# Mutating a minibinder against a Fusarium heterokaryon incompatibility protein

Target, a heterokaryon incompatibility domain-containing protein from Fusarium (possibly a single domain of it): MPSLNRYFYEPLSAQDAVRLIVLYPATDQEVPLTCSIIQHRLSTQALGYYAVSYAWGKHQFSATLEIKCDGTSSNSLRITPNVDVLLRCLRASDETRCWWIDAICLDQENDAEKAEQIPAMGRIFAQAQQVHIWLGPRTR

Starting minibinder, 84 residues: MSILSPEAAKEYLEDSDLLDLNGDFGLDPNLMAEFAKAFIKALLEALDKGESFEVSVKYPDGTFEYTIPPEAFEDGKIEFIMAD

Co-folded model of the target and the binder:
Amino acid sequence: MPSLNRYFYEPLSAQDAVRLIVLYPATDQEVPLTCSIIQHRLSTQALGYYAVSYAWGKHQFSATLEIKCDGTSSNSLRITPNVDVLLRCLRASDETRCWWIDAICLDQENDAEKAEQIPAMGRIFAQAQQVHIWLGPRTR
Amino acid sequence: MSILSPEAAKEYLEDSDLLDLNGDFGLDPNLMAEFAKAFIKALLEALDKGESFEVSVKYPDGTFEYTIPPEAFEDGKIEFIMAD
């Protein structure tokens, strides 16, 4: 994959705004992970999405998620191996789905945003079509 | 990807160190990892009671509260998933 610029989060546009991942499909699991990140206002309930909660794995950000921005431009977000496996498990072969995953949908380097979003997570899970509890890859 | 029943998920989590249930709850630079552990622990405790699920987690800057209806697992609102 060519060298990509680092992805920088756009500020949340409203107090009840959350980010969702539009995860693009692939038929081959080895295809690089690609998505778009959009903002959704919880008050509108206009979008269906799925939410994921999970036990964290190693804190090494050794994998990459490509984020499509404008037209053909893309930026990269570093993710952990656990999140990489998760996304490949969630990625459909022929359709796109919207996901809320805290490791990606929250700007992990922005403590003020995290403090505001943590109280909102109850609404995020309640409005989701399903909540998935990710137990990770089988390690044994 | 596999979907586990709540009973199978509980058994898997109890046989593993995935959640580190004996850990000290000091402030972690990654507060979301501590939230996920607390949330899953609360879900497992609520499953043992067989009633509605009340989750409350306090942080320095706020409180997370979430109420799960008693039918959430039967209706597929909440599912435990694992890689094959």

The binder starts with three areas of contact. Its strand 4 pairs through backbone hydrogen bonds with the target strand around V131 and I133. Its helix 2 and strand 3 cover a largely hydrophobic target surface that includes W56, I118, M121 and F125. Its helix 1 rests on target L135, just before the loop ending at R140.

Nothing here has been assayed: all structures and all effects on binding are model predictions. Each variant is compared with the parent, the best design up to that point.

## Helices 1 and 2 against the target loops

Carrying A33N, the binder is predicted to attach about as firmly as the starting design. In helix 2, A33 lies against target W56. Asparagine keeps that contact and adds a hydrogen bond to the W56 backbone, which may only repay the cost of taking the amide out of water. The parent is unchanged.

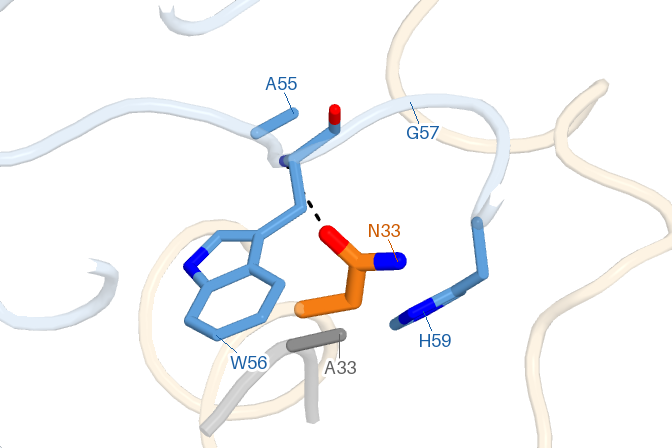
A33N near target A55, W56, G57 and H59, with the old side chain in gray, the new one in orange and target residues in blue. Each close-up shows one of several predicted models, with close polar atoms joined by dashes; the description keeps to bonds found in a majority of the models.

In the model, Y12R appears to compromise binding and is dropped. Like the tyrosine, this helix 1 arginine packs on target L135, and it adds hydrogen bonds to the backbone of L135 and P137. Binder M82, however, loses L135. A flexible cation may be a poor substitute for a ring so near target R138 and R140.

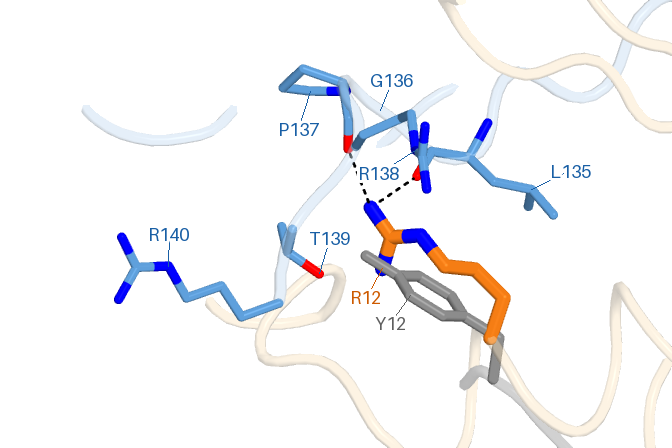
Y12R beside the target stretch from L135 to R140.

The predicted effect of A33R with E65T is unfavorable, so neither is kept. R33 still touches target W56 and reaches the backbone of G57, while binder M32 loses its hold on W56. Position 65, in strand 3, only grazes target G122 either way. The lost packing may matter, but the two mutations cannot be separated.

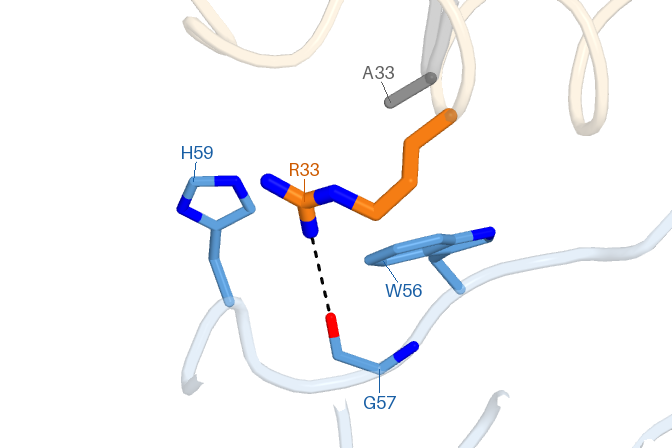
A33R with target W56, G57 and H59.

## Strand 4 and the face of helix 2

With E79I, the binder is expected to attach more firmly. This strand 4 position keeps its backbone hydrogen bonds to target V131 and I133, and the new side chain also packs on H132. Isoleucine's branched shape favors strands, so it plausibly steadies the pairing while adding nonpolar contact. This variant becomes the parent.

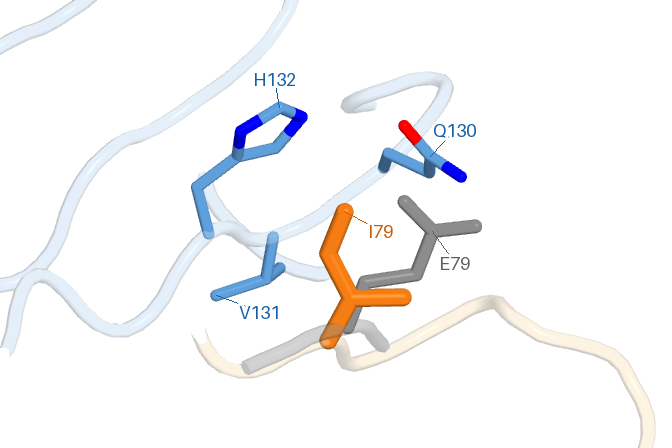
E79I alongside target Q130, V131 and H132.

A36H with F64Y appears to boost predicted binding, and both are carried forward. A36, in helix 2, hardly reaches target Y54 and A55. Histidine hydrogen-bonds to target S53 and D102 and packs on both, as well as on Y54 and F125. In strand 3, position 64 trades target M121, G122 and F125 for P119. A ring with polar nitrogens seems well suited to the mixed pocket at 36, although the gain belongs to the pair.

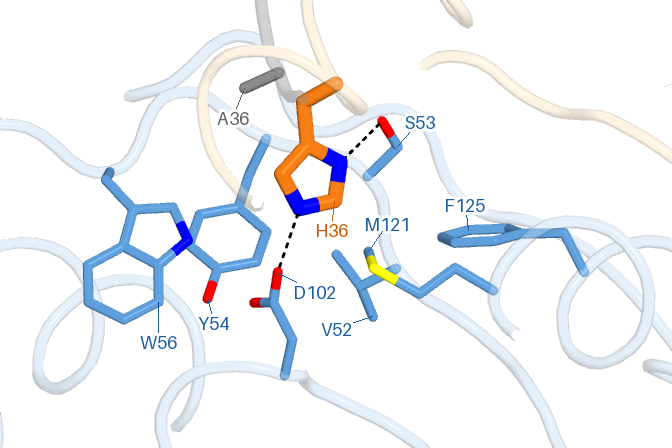
A36H among target S53, Y54, D102 and F125.

Tried on this new parent, A33N has a roughly neutral computed effect and is not kept. The alanine now only brushes target W56, whereas asparagine packs on it and bonds to its backbone. Meanwhile binder Y12 and D15 lose their contacts with target T139 and R140, possibly offsetting the gain.

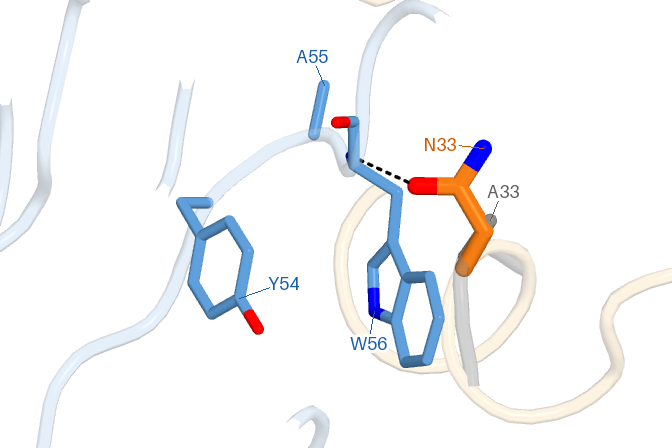
A33N next to target Y54, A55 and W56.

## Strands 3 and 4 and the helical contacts

Carrying Y66L and F80D, the binder is predicted to attach far less firmly, and the variant is discarded. In strand 3, Y66 packs on target P119 and G122 and bonds to the P119 backbone; leucine retains only G122. In strand 4, F80 packs on target I133, while aspartate instead forms a salt bridge with R138. The whole binder shifts. One ion pair apparently cannot make up for two missing rings, though their shares of the loss are unknown.

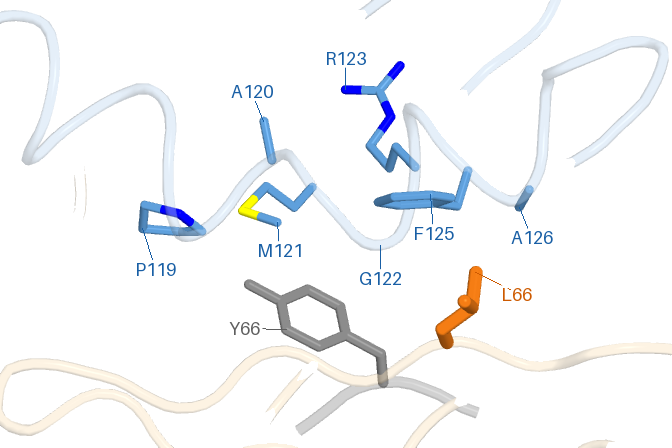
Y66L against the target stretch from P119 to A126.

In the calculation, D15H with G76N appears neutral for binding, and the parent stands. Helix 1 gives up the salt bridge from D15 to target R140, with H15 finding no stable partner. Loop position 76 keeps its backbone hydrogen bond to target Q130. The salt bridge therefore seems dispensable, unless N76 compensates in some unseen way.

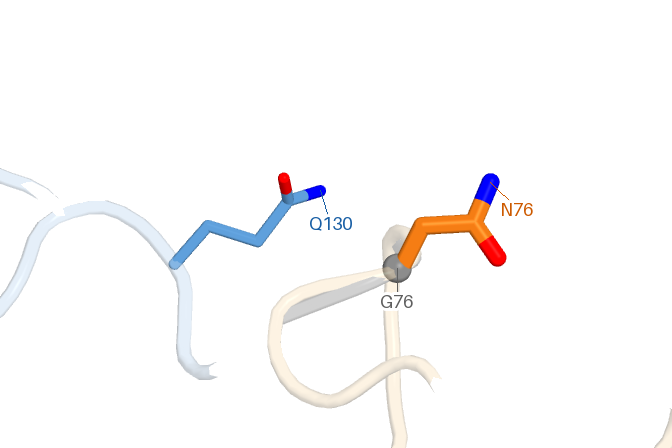
G76N near target Q130.

For H36N with Y66L, the predicted effect is unfavorable, and both are dropped. N36 preserves the hydrogen bonds to target S53 and D102 and adds one to the Y54 backbone, but it packs only on Y54, losing F125 among others. L66 again loses target P119. With the polar bonds at 36 intact, reduced ring packing at either position is a plausible cause.

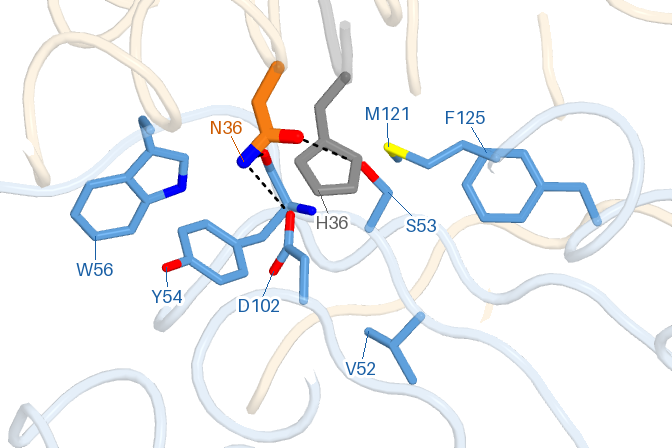
H36N with target S53, Y54, D102 and F125.

Carrying M32L and V55Y, the binder is expected to attach more firmly, and this becomes the parent. In helix 2, M32 touches target W56, D102 and I118; leucine keeps these and adds L106 and M121. Its compact, branched side chain may fit this mostly hydrophobic hollow better. Binder position 55, in strand 2, has no lasting target contact before or after, but an indirect contribution from the tyrosine remains possible.

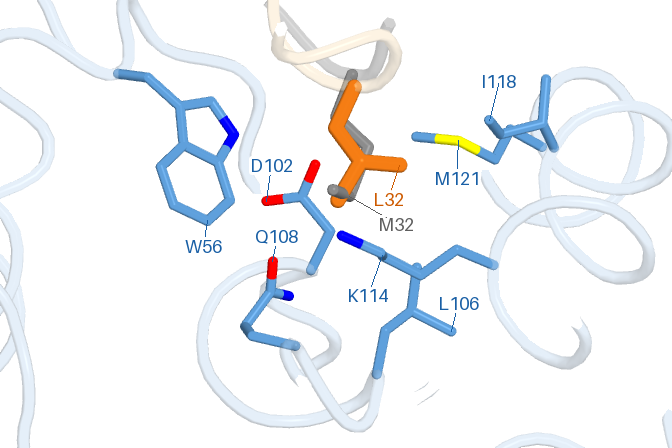
M32L among target W56, D102, L106, I118 and M121.

## The periphery and helix 2

In the model, K37Q appears to compromise binding severely and is not kept. Neither side chain at this helix 2 position holds a target contact. Elsewhere, binder L18 and L19 come off target A55, and binder N30 loses its hydrogen bond to target H59. The lysine may help organize the binder's own loop, but direct contacts do not explain the loss.

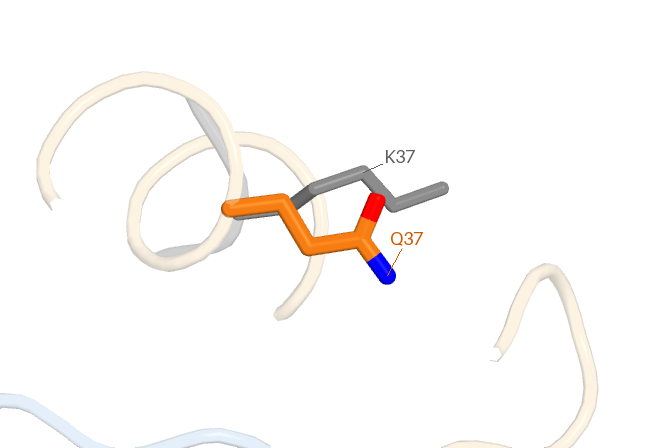
K37Q, with no target residue close enough to be drawn.

The computed effect of S2Y is about neutral, leaving the parent in place. Near the binder's N-terminus, both serine and tyrosine merely skim target R138, so the larger side chain adds no real packing.

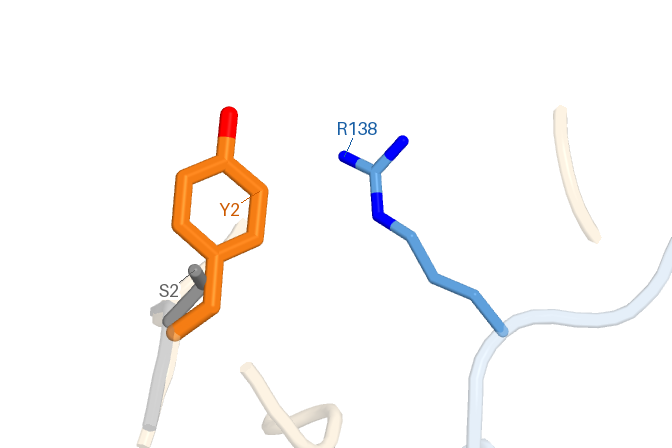
S2Y near target R138.

With M1R, the binder is predicted to attach with roughly equal firmness, and the mutation is not adopted. Arginine packs on target C89, which methionine only grazes. A contact from a presumably mobile chain end seems to be worth little.

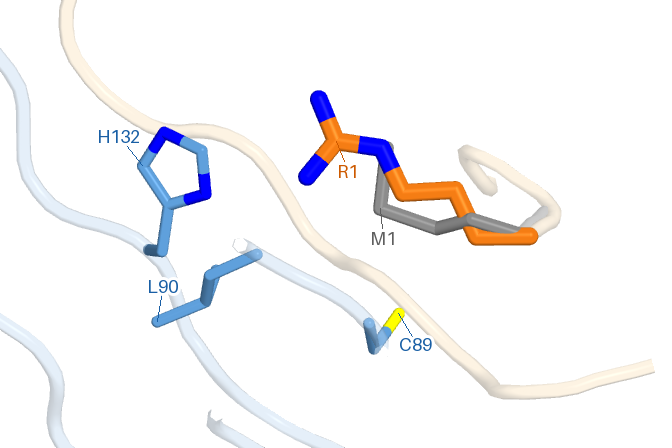
M1R beside target C89, L90 and H132.

F35I appears to compromise modelled binding and is dropped. In helix 2, F35 packs on target M121 and F125, whereas isoleucine reaches only M121. Binder H36 and F39 also lose F125. The phenyl ring probably supports a whole aromatic cluster, which a shorter side chain cannot do despite being hydrophobic.

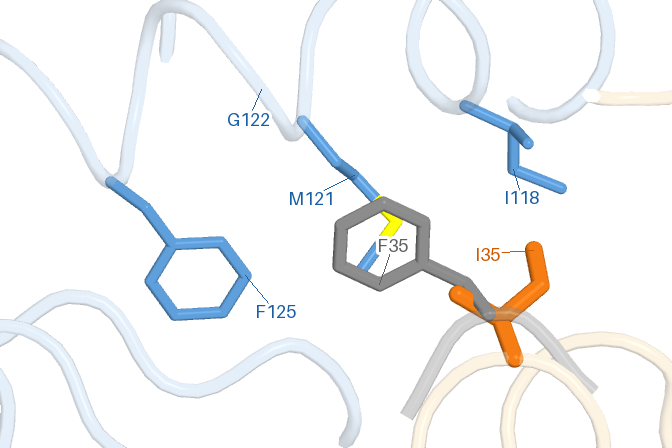
F35I facing target I118, M121, G122 and F125.

## Around target H59 and the L135 loop

The predicted effect of N30S with M82V is unfavorable, so the parent stays. N30, in the loop before helix 2, packs on and hydrogen-bonds to target H59; serine does neither, although binder D28 picks up a bond to H59. In strand 4, V82 keeps methionine's contacts with target L135 and R138. The visible loss is at 30, but valine could also contribute by filling less space.

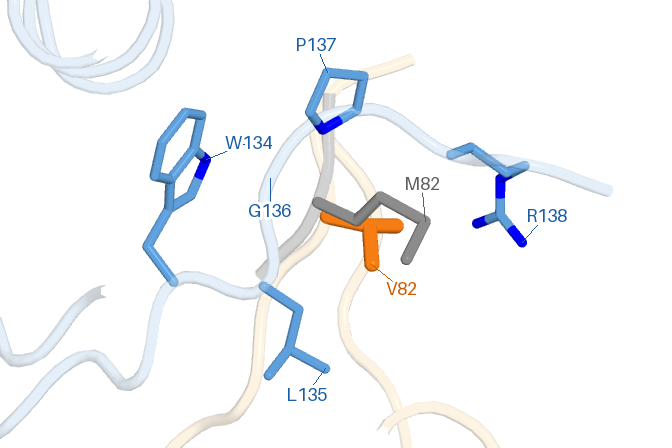
M82V along the target stretch from W134 to R138.

Carrying Y12H and T67V, the binder is expected to attach less firmly, and neither is kept. H12 still packs on target L135 but exchanges tyrosine's hydrogen bond to T139 for one to the L135 backbone. Position 67, in strand 3, stays clear of the target. Together with Y12R, this suggests a preference for tyrosine's large, uncharged ring, though T67V is not tested alone.

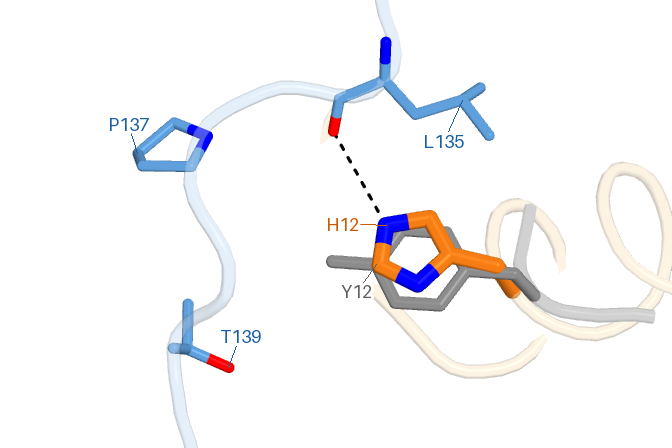
Y12H with target L135, P137 and T139.

In the calculation, K10R with D28S appears to compromise binding severely, and both are discarded. Position 10, in helix 1, makes no stable target contact, and loop position 28 goes from none to a faint touch on target H59. Yet binder N30 loses its bond to H59, H36 loses target F125 and I40 loses target S53. An indirect disturbance is possible; the mutated residues' own contacts give no explanation.

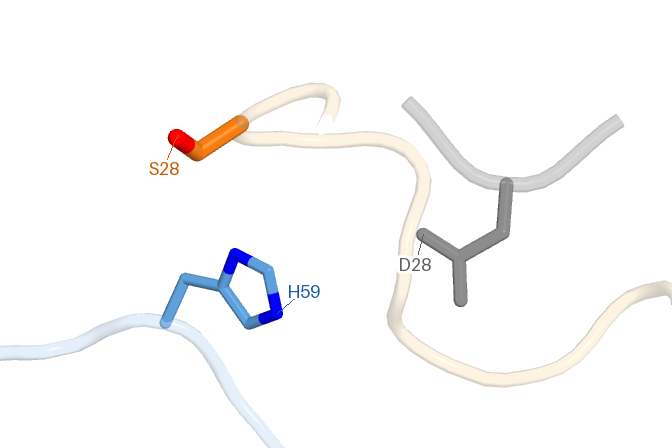
D28S near target H59, with the old binder laid onto the new pose.

## The paired strand and the S53 pocket

For I79R, the computed effect on binding is unfavorable, and isoleucine stays. Arginine keeps the strand pairing and the contact with target H132 but loses packing on Q130. Binder K77 also loses its bonds to the backbone of target A126 and A128. Since both glutamate and arginine fare worse than isoleucine, this position seems to prefer a branched hydrophobe to either charge.

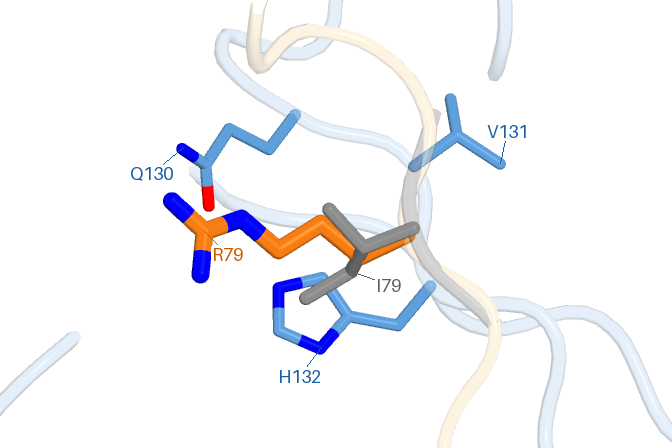
I79R alongside target Q130, V131 and H132.

With H36A and E74K, the binder is predicted to attach far less firmly, and the variant is dropped. Alanine gives up the hydrogen bonds to target S53 and D102 and the packing on F125, leaving only a slight touch on Y54. The binder shifts, and its N30 comes off target H59. Loop position 74 has no steady contact with either charge. Emptying the pocket is the likelier cause, though the charge reversal may contribute.

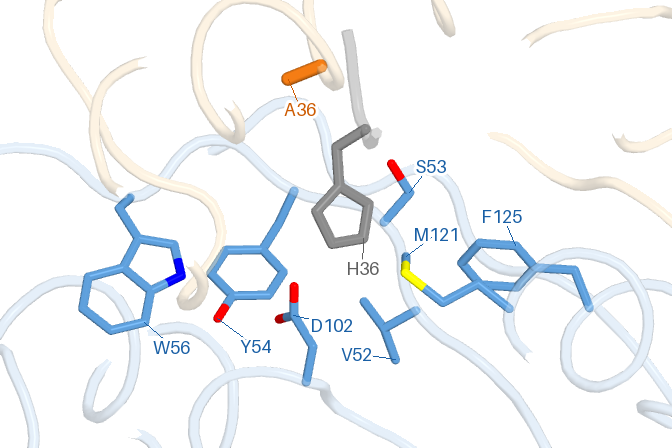
H36A with target S53, Y54, D102 and F125.

## What the target asks of a binder

The best design overall carries M32L, A36H, V55Y, F64Y and E79I. It is predicted to bind far better than the start, with a confidently modelled interface.

Final sequence: MSILSPEAAKEYLEDSDLLDLNGDFGLDPNLLAEFHKAFIKALLEALDKGESFEYSVKYPDGTYEYTIPPEAFEDGKIIFIMAD

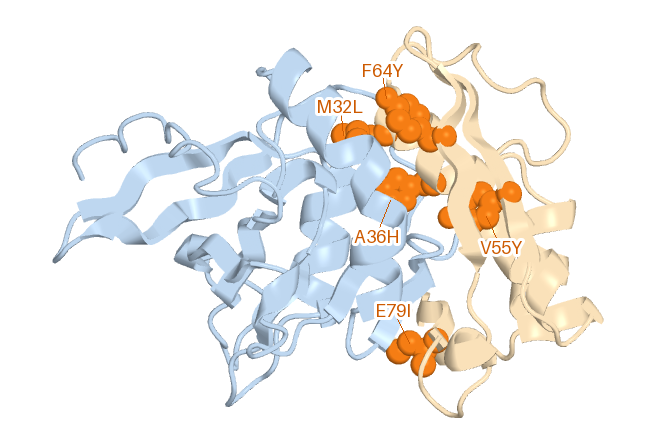
The final complex, with the target in pale blue, the binder in pale orange and side chains that differ from the start as orange spheres.

The predictions favor a binder strand paired with target V131 and I133, with isoleucine at 79 covering target Q130 and H132. On helix 2, they favor phenylalanine at 35 against target M121 and F125. They also point to leucine at 32 in the hollow beside target W56, and to histidine at 36, where one ring can bond to target S53 and D102 and pack on F125. The evidence at 32 and 36 comes from paired mutations.

Around this core, the favored design keeps Y12 on target L135 and, less certainly, N30 on H59, Y66 on P119 and F80 on I133.

The models argue against a charge at 79, arginine at 12, and trading interface rings for smaller side chains. Extra hydrogen bonds at 33 and new side chains at the N-terminus bring no predicted gain. Even residues away from the target need care, as K37Q shows, so a mutation is best judged by what happens across the whole interface.